A proline on a loop, flanked by an aspartate and a glutamate, lay in the middle of this binding site. It belonged to the target, a carboxypeptidase regulatory-like domain-containing protein from Gemmata.

Target sequence: MASRFVSLRAGILIAIVGATGCGRGAPLAEVEGVITCSGRPLANAEVVFLPDPEQGTAGPRSSGYTDDTGRYRLTTPGGAGATAGTHRVTVRDLTTVRGPFATVGNPATSPAVPKARFAETYQSPSATPLKAVKVQPGKNVLNFELPGPGK

The starting design was a helical minibinder of 71 residues: DEYFEKATALLYEIAAHGNSEDYYNEAIYVLKESGDEEVYEKIYERSLLFYEAGAISKDIFSRIEKFIESQ

A model of the two together, with the target as the first chain:
Amino acid sequence: MASRFVSLRAGILIAIVGATGCGRGAPLAEVEGVITCSGRPLANAEVVFLPDPEQGTAGPRSSGYTDDTGRYRLTTPGGAGATAGTHRVTVRDLTTVRGPFATVGNPATSPAVPKARFAETYQSPSATPLKAVKVQPGKNVLNFELPGPGK
Amino acid sequence: DEYFEKATALLYEIAAHGNSEDYYNEAIYVLKESGDEEVYEKIYERSLLFYEAGAISKDIFSRIEKFIESQ
């Protein structure tokens, strides 16, 4: 009996039409901002804006890297910015011991492993404590404050 | 429903991590544990939404669809 999914197919077809009209004509919005952790600039971190399909936002994820002042700007593989709409926001700590400079941190003499500057949940779009943000068409300045493990 | 929430969360993880095979496998495991046709129907609808939005690849969506159809 091959007809178990007939009702699902009809509902799915209706939903498809609405989604394709929304994202086609919208230019990327400019997004920048500052990220702080425990009141201090959060350097060397990756921020990701993930368009939230459950909120009707389509398009590729956007990412940026914070500089020494905690400032970031979003890009996609195809250009600067992010799609307008609602995004889930994650932050990933990029401070790690590796690469050609690892010899400065000789394993026998470097017992101090960098501690996480904030909870790992911030890098998970399903668990991030950061509230979803609405990216407006045009230019956006979006700042984030993360509580550090010392707070 | 706990299984539906977990599987939906894993769809977000797949999307955020470049269609991660590990998060995909975890999502399938959660679906198997549920054994619940209502959860399967809800997750089918949610994964189609993510695919249509461009959040997950056609390959990931097709594999979820095939798993659900085999149940």

Nothing was measured at the bench; all structures and outcomes here were computed predictions.

At the start, the binder's helix 3 set Leu49, Phe50 and Ala53 around that proline, target Pro53. From helix 1, Tyr12 hydrogen-bonded to target Asp52, Glu54 and Arg88. Each variant was made from the best design so far, the incumbent, and compared with it.

Glu13→Leu, in helix 1, brought a large predicted loss. The glutamate had hydrogen-bonded to target Ser124 and Ser126 while resting against Pro125. With leucine, the binder could not be placed reliably. A hydrocarbon side chain cannot make those bonds, which probably mattered at this polar loop.

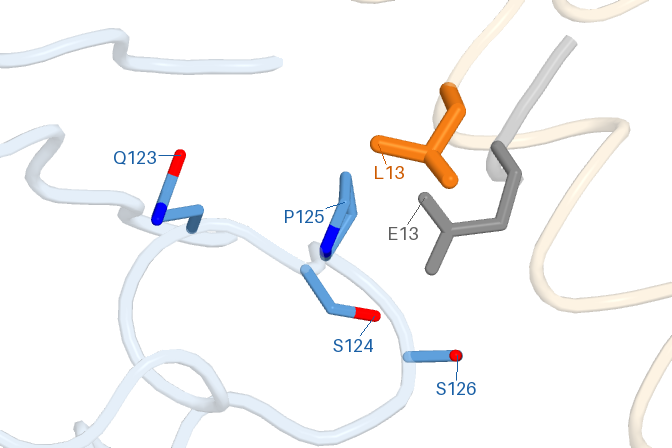
Binder Glu13→Leu, with the old side chain in gray, the new one in orange, and target Gln123, Ser124, Pro125 and Ser126 in blue. Dashes in these pictures mark polar contacts in a single prediction; the text follows the consensus of the predictions, so the two can differ.

Ala53→Asn, in helix 3, was computed to be unfavorable. Both residues lay against target Pro53 and Ala58 and made a backbone-to-backbone hydrogen bond with Gly59, so the contacts did not explain the loss. Alanine stayed.

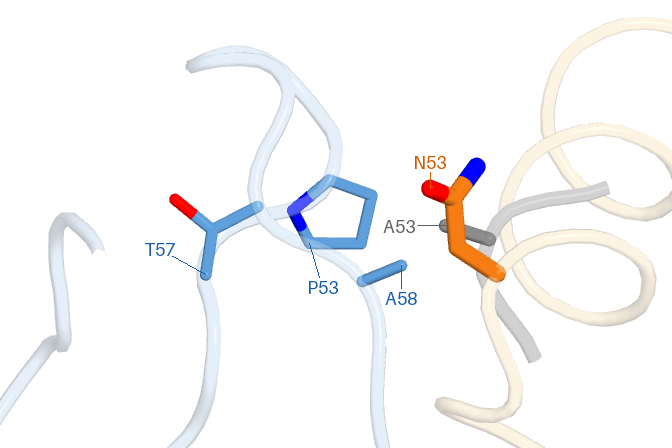
Binder Ala53→Asn beside target Pro53, Thr57 and Ala58.

Ala9→Gly left the modelled interaction about the same. Either residue at this helix 1 position only grazed target Ser126, suggesting that the methyl group added little. The swap was not kept.

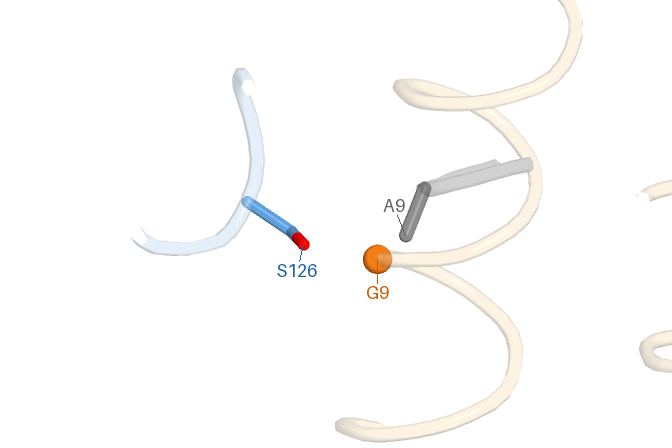
Binder Ala9→Gly near target Ser126.

With Ala9→Tyr, the modelled interaction got much weaker. Tyrosine pressed against target Ser126 and gained a backbone hydrogen bond to it, yet more contact did not help. Since alanine and glycine were both tolerated, the ring may have been too bulky here.

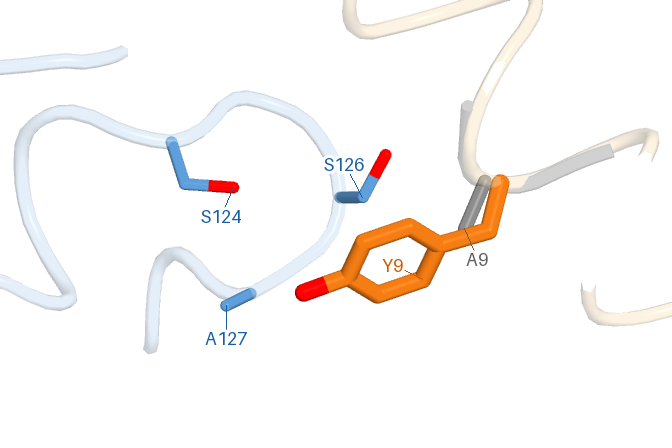
Binder Ala9→Tyr with target Ser124, Ser126 and Ala127.

Leu48→Ile, in helix 3, made little predicted difference, and the incumbent stood. Leucine had leaned on Ile12 in a target helix, whereas isoleucine found no consistent partner. That hydrophobic contact seemed dispensable.

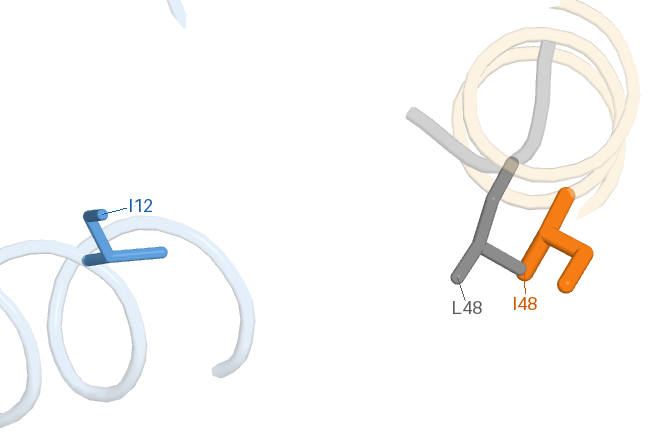
Binder Leu48→Ile near target Ile12.

Arg46→Asn, also in helix 3, was computed to be roughly neutral. Arginine's packing and salt bridge with target Glu54 gave way to a hydrogen bond to the same residue. An uncharged polar partner apparently sufficed, though arginine was retained.

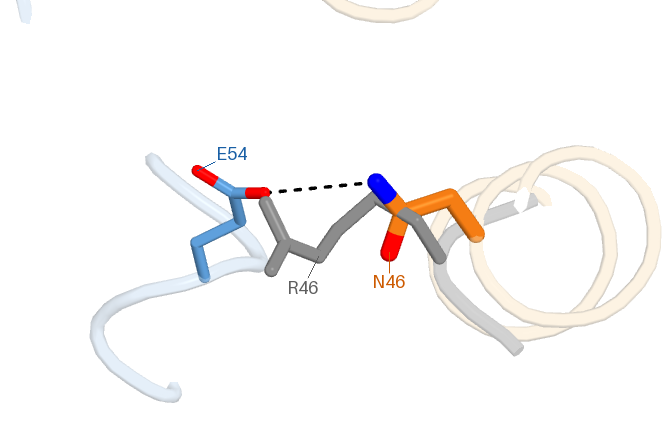
Binder Arg46→Asn beside target Glu54.

Phe50→Leu made the design far less likely to bind, by the model. The phenylalanine had rested on target Pro53, and without it no dependable binding arrangement emerged. Flat aromatic faces pair well with proline rings, a fit that branched leucine probably could not reproduce.

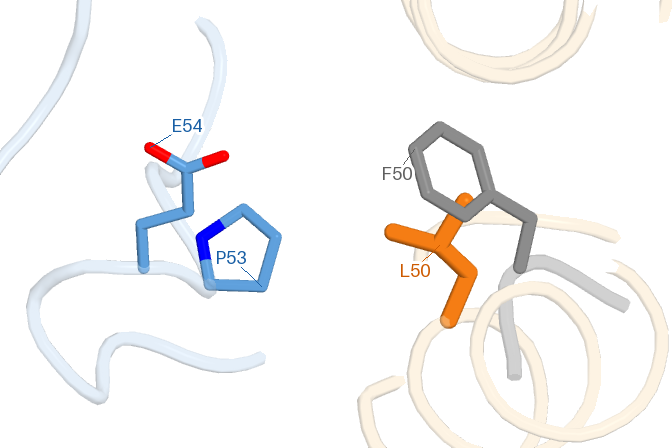
Binder Phe50→Leu with target Pro53 and Glu54.

Ala15→His, in helix 1, gave a predicted gain. Histidine kept alanine's contact with target Leu50 and added a hydrogen bond to the backbone of Pro51, something a methyl group cannot do. The binder also shifted: its Ala16 met target Leu50, its Leu48 met target Ile16, and its Glu13 stopped packing against target Ser124. The new bond plausibly helped, perhaps along with the repositioning. This variant became the incumbent.

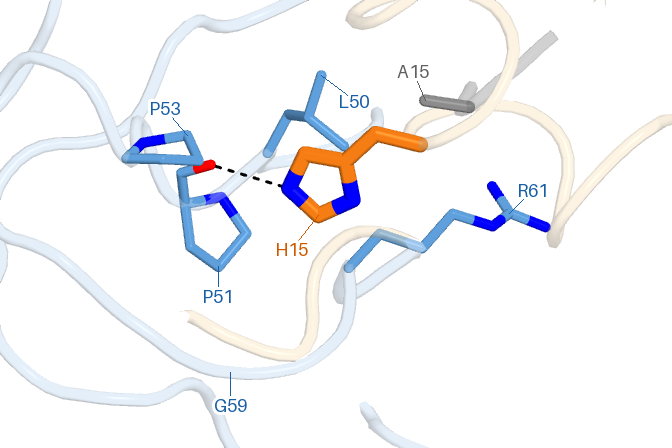
Binder Ala15→His among target Leu50, Pro51, Pro53, Gly59 and Arg61.

Ala55→Val, in a binder loop, was computed to be strongly unfavorable. Alanine had only brushed target Pro53, yet the valine variant had no trustworthy placement on the target. There may have been too little room for a branched side chain.

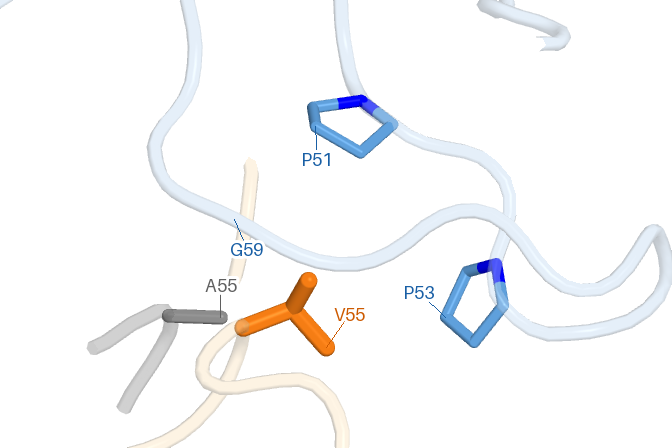
Binder Ala55→Val near target Pro51, Pro53 and Gly59.

Phe50→Leu, now tried with His15 in place, again produced a large predicted loss. Removing the ring that lay on target Pro53 left the binder's position uncertain, so the histidine evidently could not compensate.

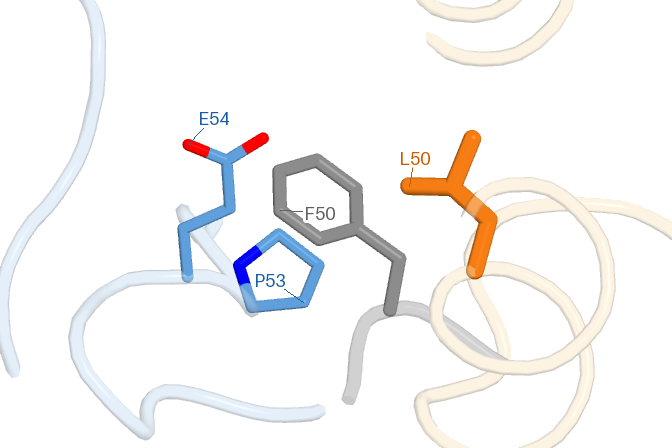
Binder Phe50→Leu beside target Pro53 and Glu54.

After Glu13→Asn, the modelled interaction got weaker. Asparagine still touched target Pro125 but lost the hydrogen bond to Ser124. As the binder moved, its Tyr44 reached target Phe5, while its Ala16 and Leu48 parted from target Pro125 and Ile16, respectively. Together with the leucine result, this suggested a need for glutamate's reach, its charge, or both.

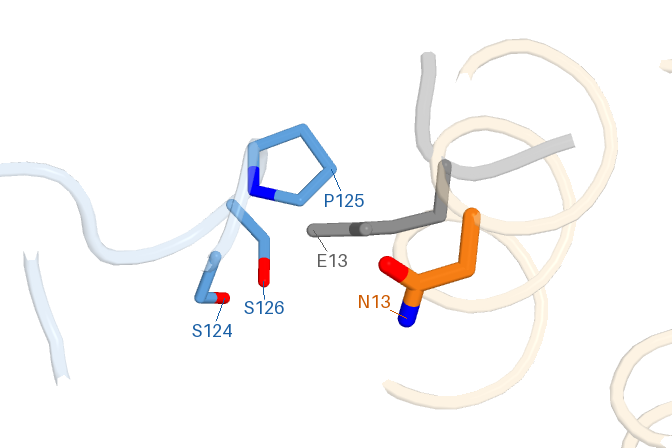
Binder Glu13→Asn with target Ser124, Pro125 and Ser126.

Thr8→Arg, in helix 1, was computed to be favorable. Threonine had scarcely reached target Glu54, but the long, positive arginine formed a salt bridge with it. That attraction apparently outweighed the nearby like charge of target Arg88 and a shift that separated binder Leu48 from target Ile16. Arg8 joined His15 in the incumbent.

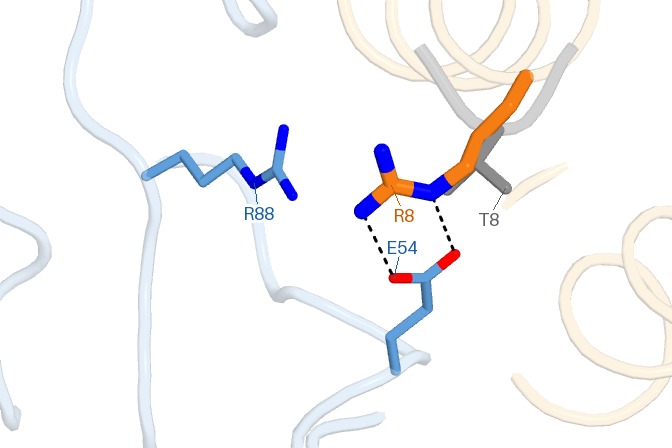
Binder Thr8→Arg near target Glu54 and Arg88.

Ala16→Leu, further along helix 1, made the design more likely to bind, by the model. Leucine preserved the contacts with target Leu50 and Pro125 and the backbone hydrogen bond to Arg61, and extended to Val48. It probably covered this hydrophobic patch more fully. An accompanying shift also gave binder Glu41 a salt bridge with target Arg4. Leu16 was carried forward.

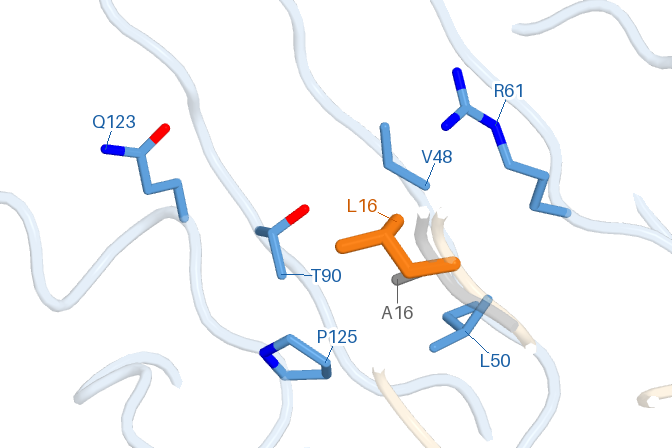
Binder Ala16→Leu among target Val48, Leu50, Arg61, Thr90, Gln123 and Pro125.

Ala55→Ile led to a steep predicted loss. Isoleucine settled against target Pro53, but binder Ala53 lost its own contact with that proline, and binder His15 lost its bond to the target Pro51 backbone. As with valine, extra bulk may have wedged the surfaces apart.

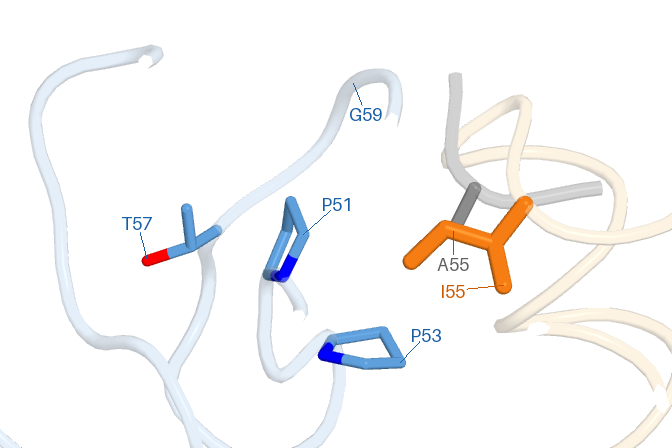
Binder Ala55→Ile with target Pro51, Pro53, Thr57 and Gly59.

With Leu48→Val, the prediction hardly moved, and the incumbent remained. The shorter valine only skimmed target Ile12, where leucine had made steady contact. This echoed the isoleucine variant at position 48.

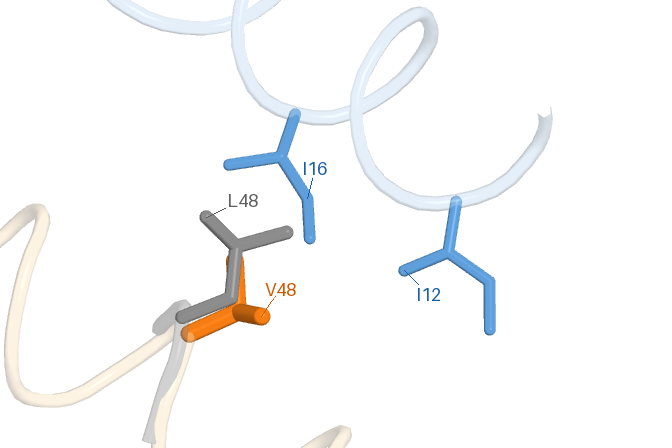
Binder Leu48→Val near target Ile12 and Ile16.

Leu16→Phe yielded no clear predicted gain or loss. The ring kept leucine's partners and added target Thr90, while binder Glu13 gained a hydrogen bond to target Ser126. However, binder Tyr12 left target Pro125, and the salt bridge between binder Glu41 and target Arg4 broke. These changes may have cancelled out, and leucine stayed.

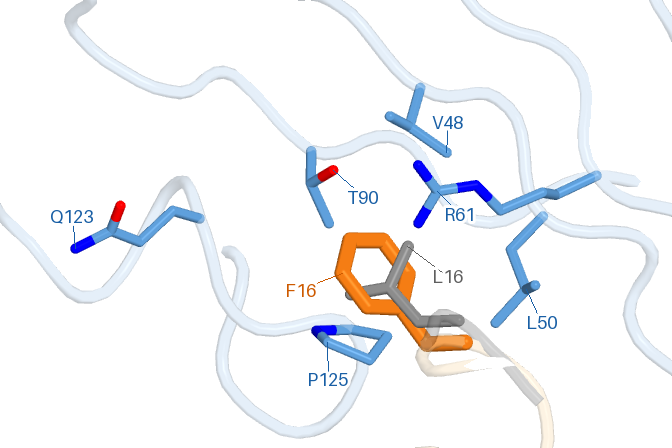
Binder Leu16→Phe among target Val48, Leu50, Arg61, Thr90, Gln123 and Pro125.

The best design overall carried Thr8→Arg + Ala15→His + Ala16→Leu. It showed a large predicted gain over the start, and its interface was modelled with confidence.

Final sequence: DEYFEKARALLYEIHLHGNSEDYYNEAIYVLKESGDEEVYEKIYERSLLFYEAGAISKDIFSRIEKFIESQ

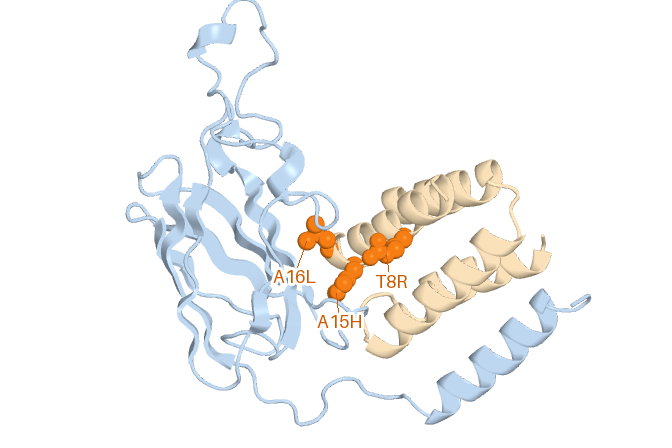
The final complex, with the target in pale blue, the binder in pale orange, and side chains that differ from the start as orange spheres.

The predictions favored a binder that fitted closely around target Pro53, with aromatic Phe50 against it and small alanines at binder positions 53 and 55. Along helix 1, they favored positive Arg8 for target Glu54, hydrogen-bonding Glu13 for target Ser124, His15 for the target Pro51 backbone, and a large hydrophobe at position 16, leucine or phenylalanine, for target Val48 and Leu50. Binder Tyr12 kept its polar network in the final design, although no swap tested it.

Binder positions 46 and 48 tolerated the replacements tried. The changes to avoid, by the model, were trading Phe50 for leucine, giving up the glutamate at 13, and adding bulk at binder positions 9, 53 or 55, even when the larger side chain made a new contact.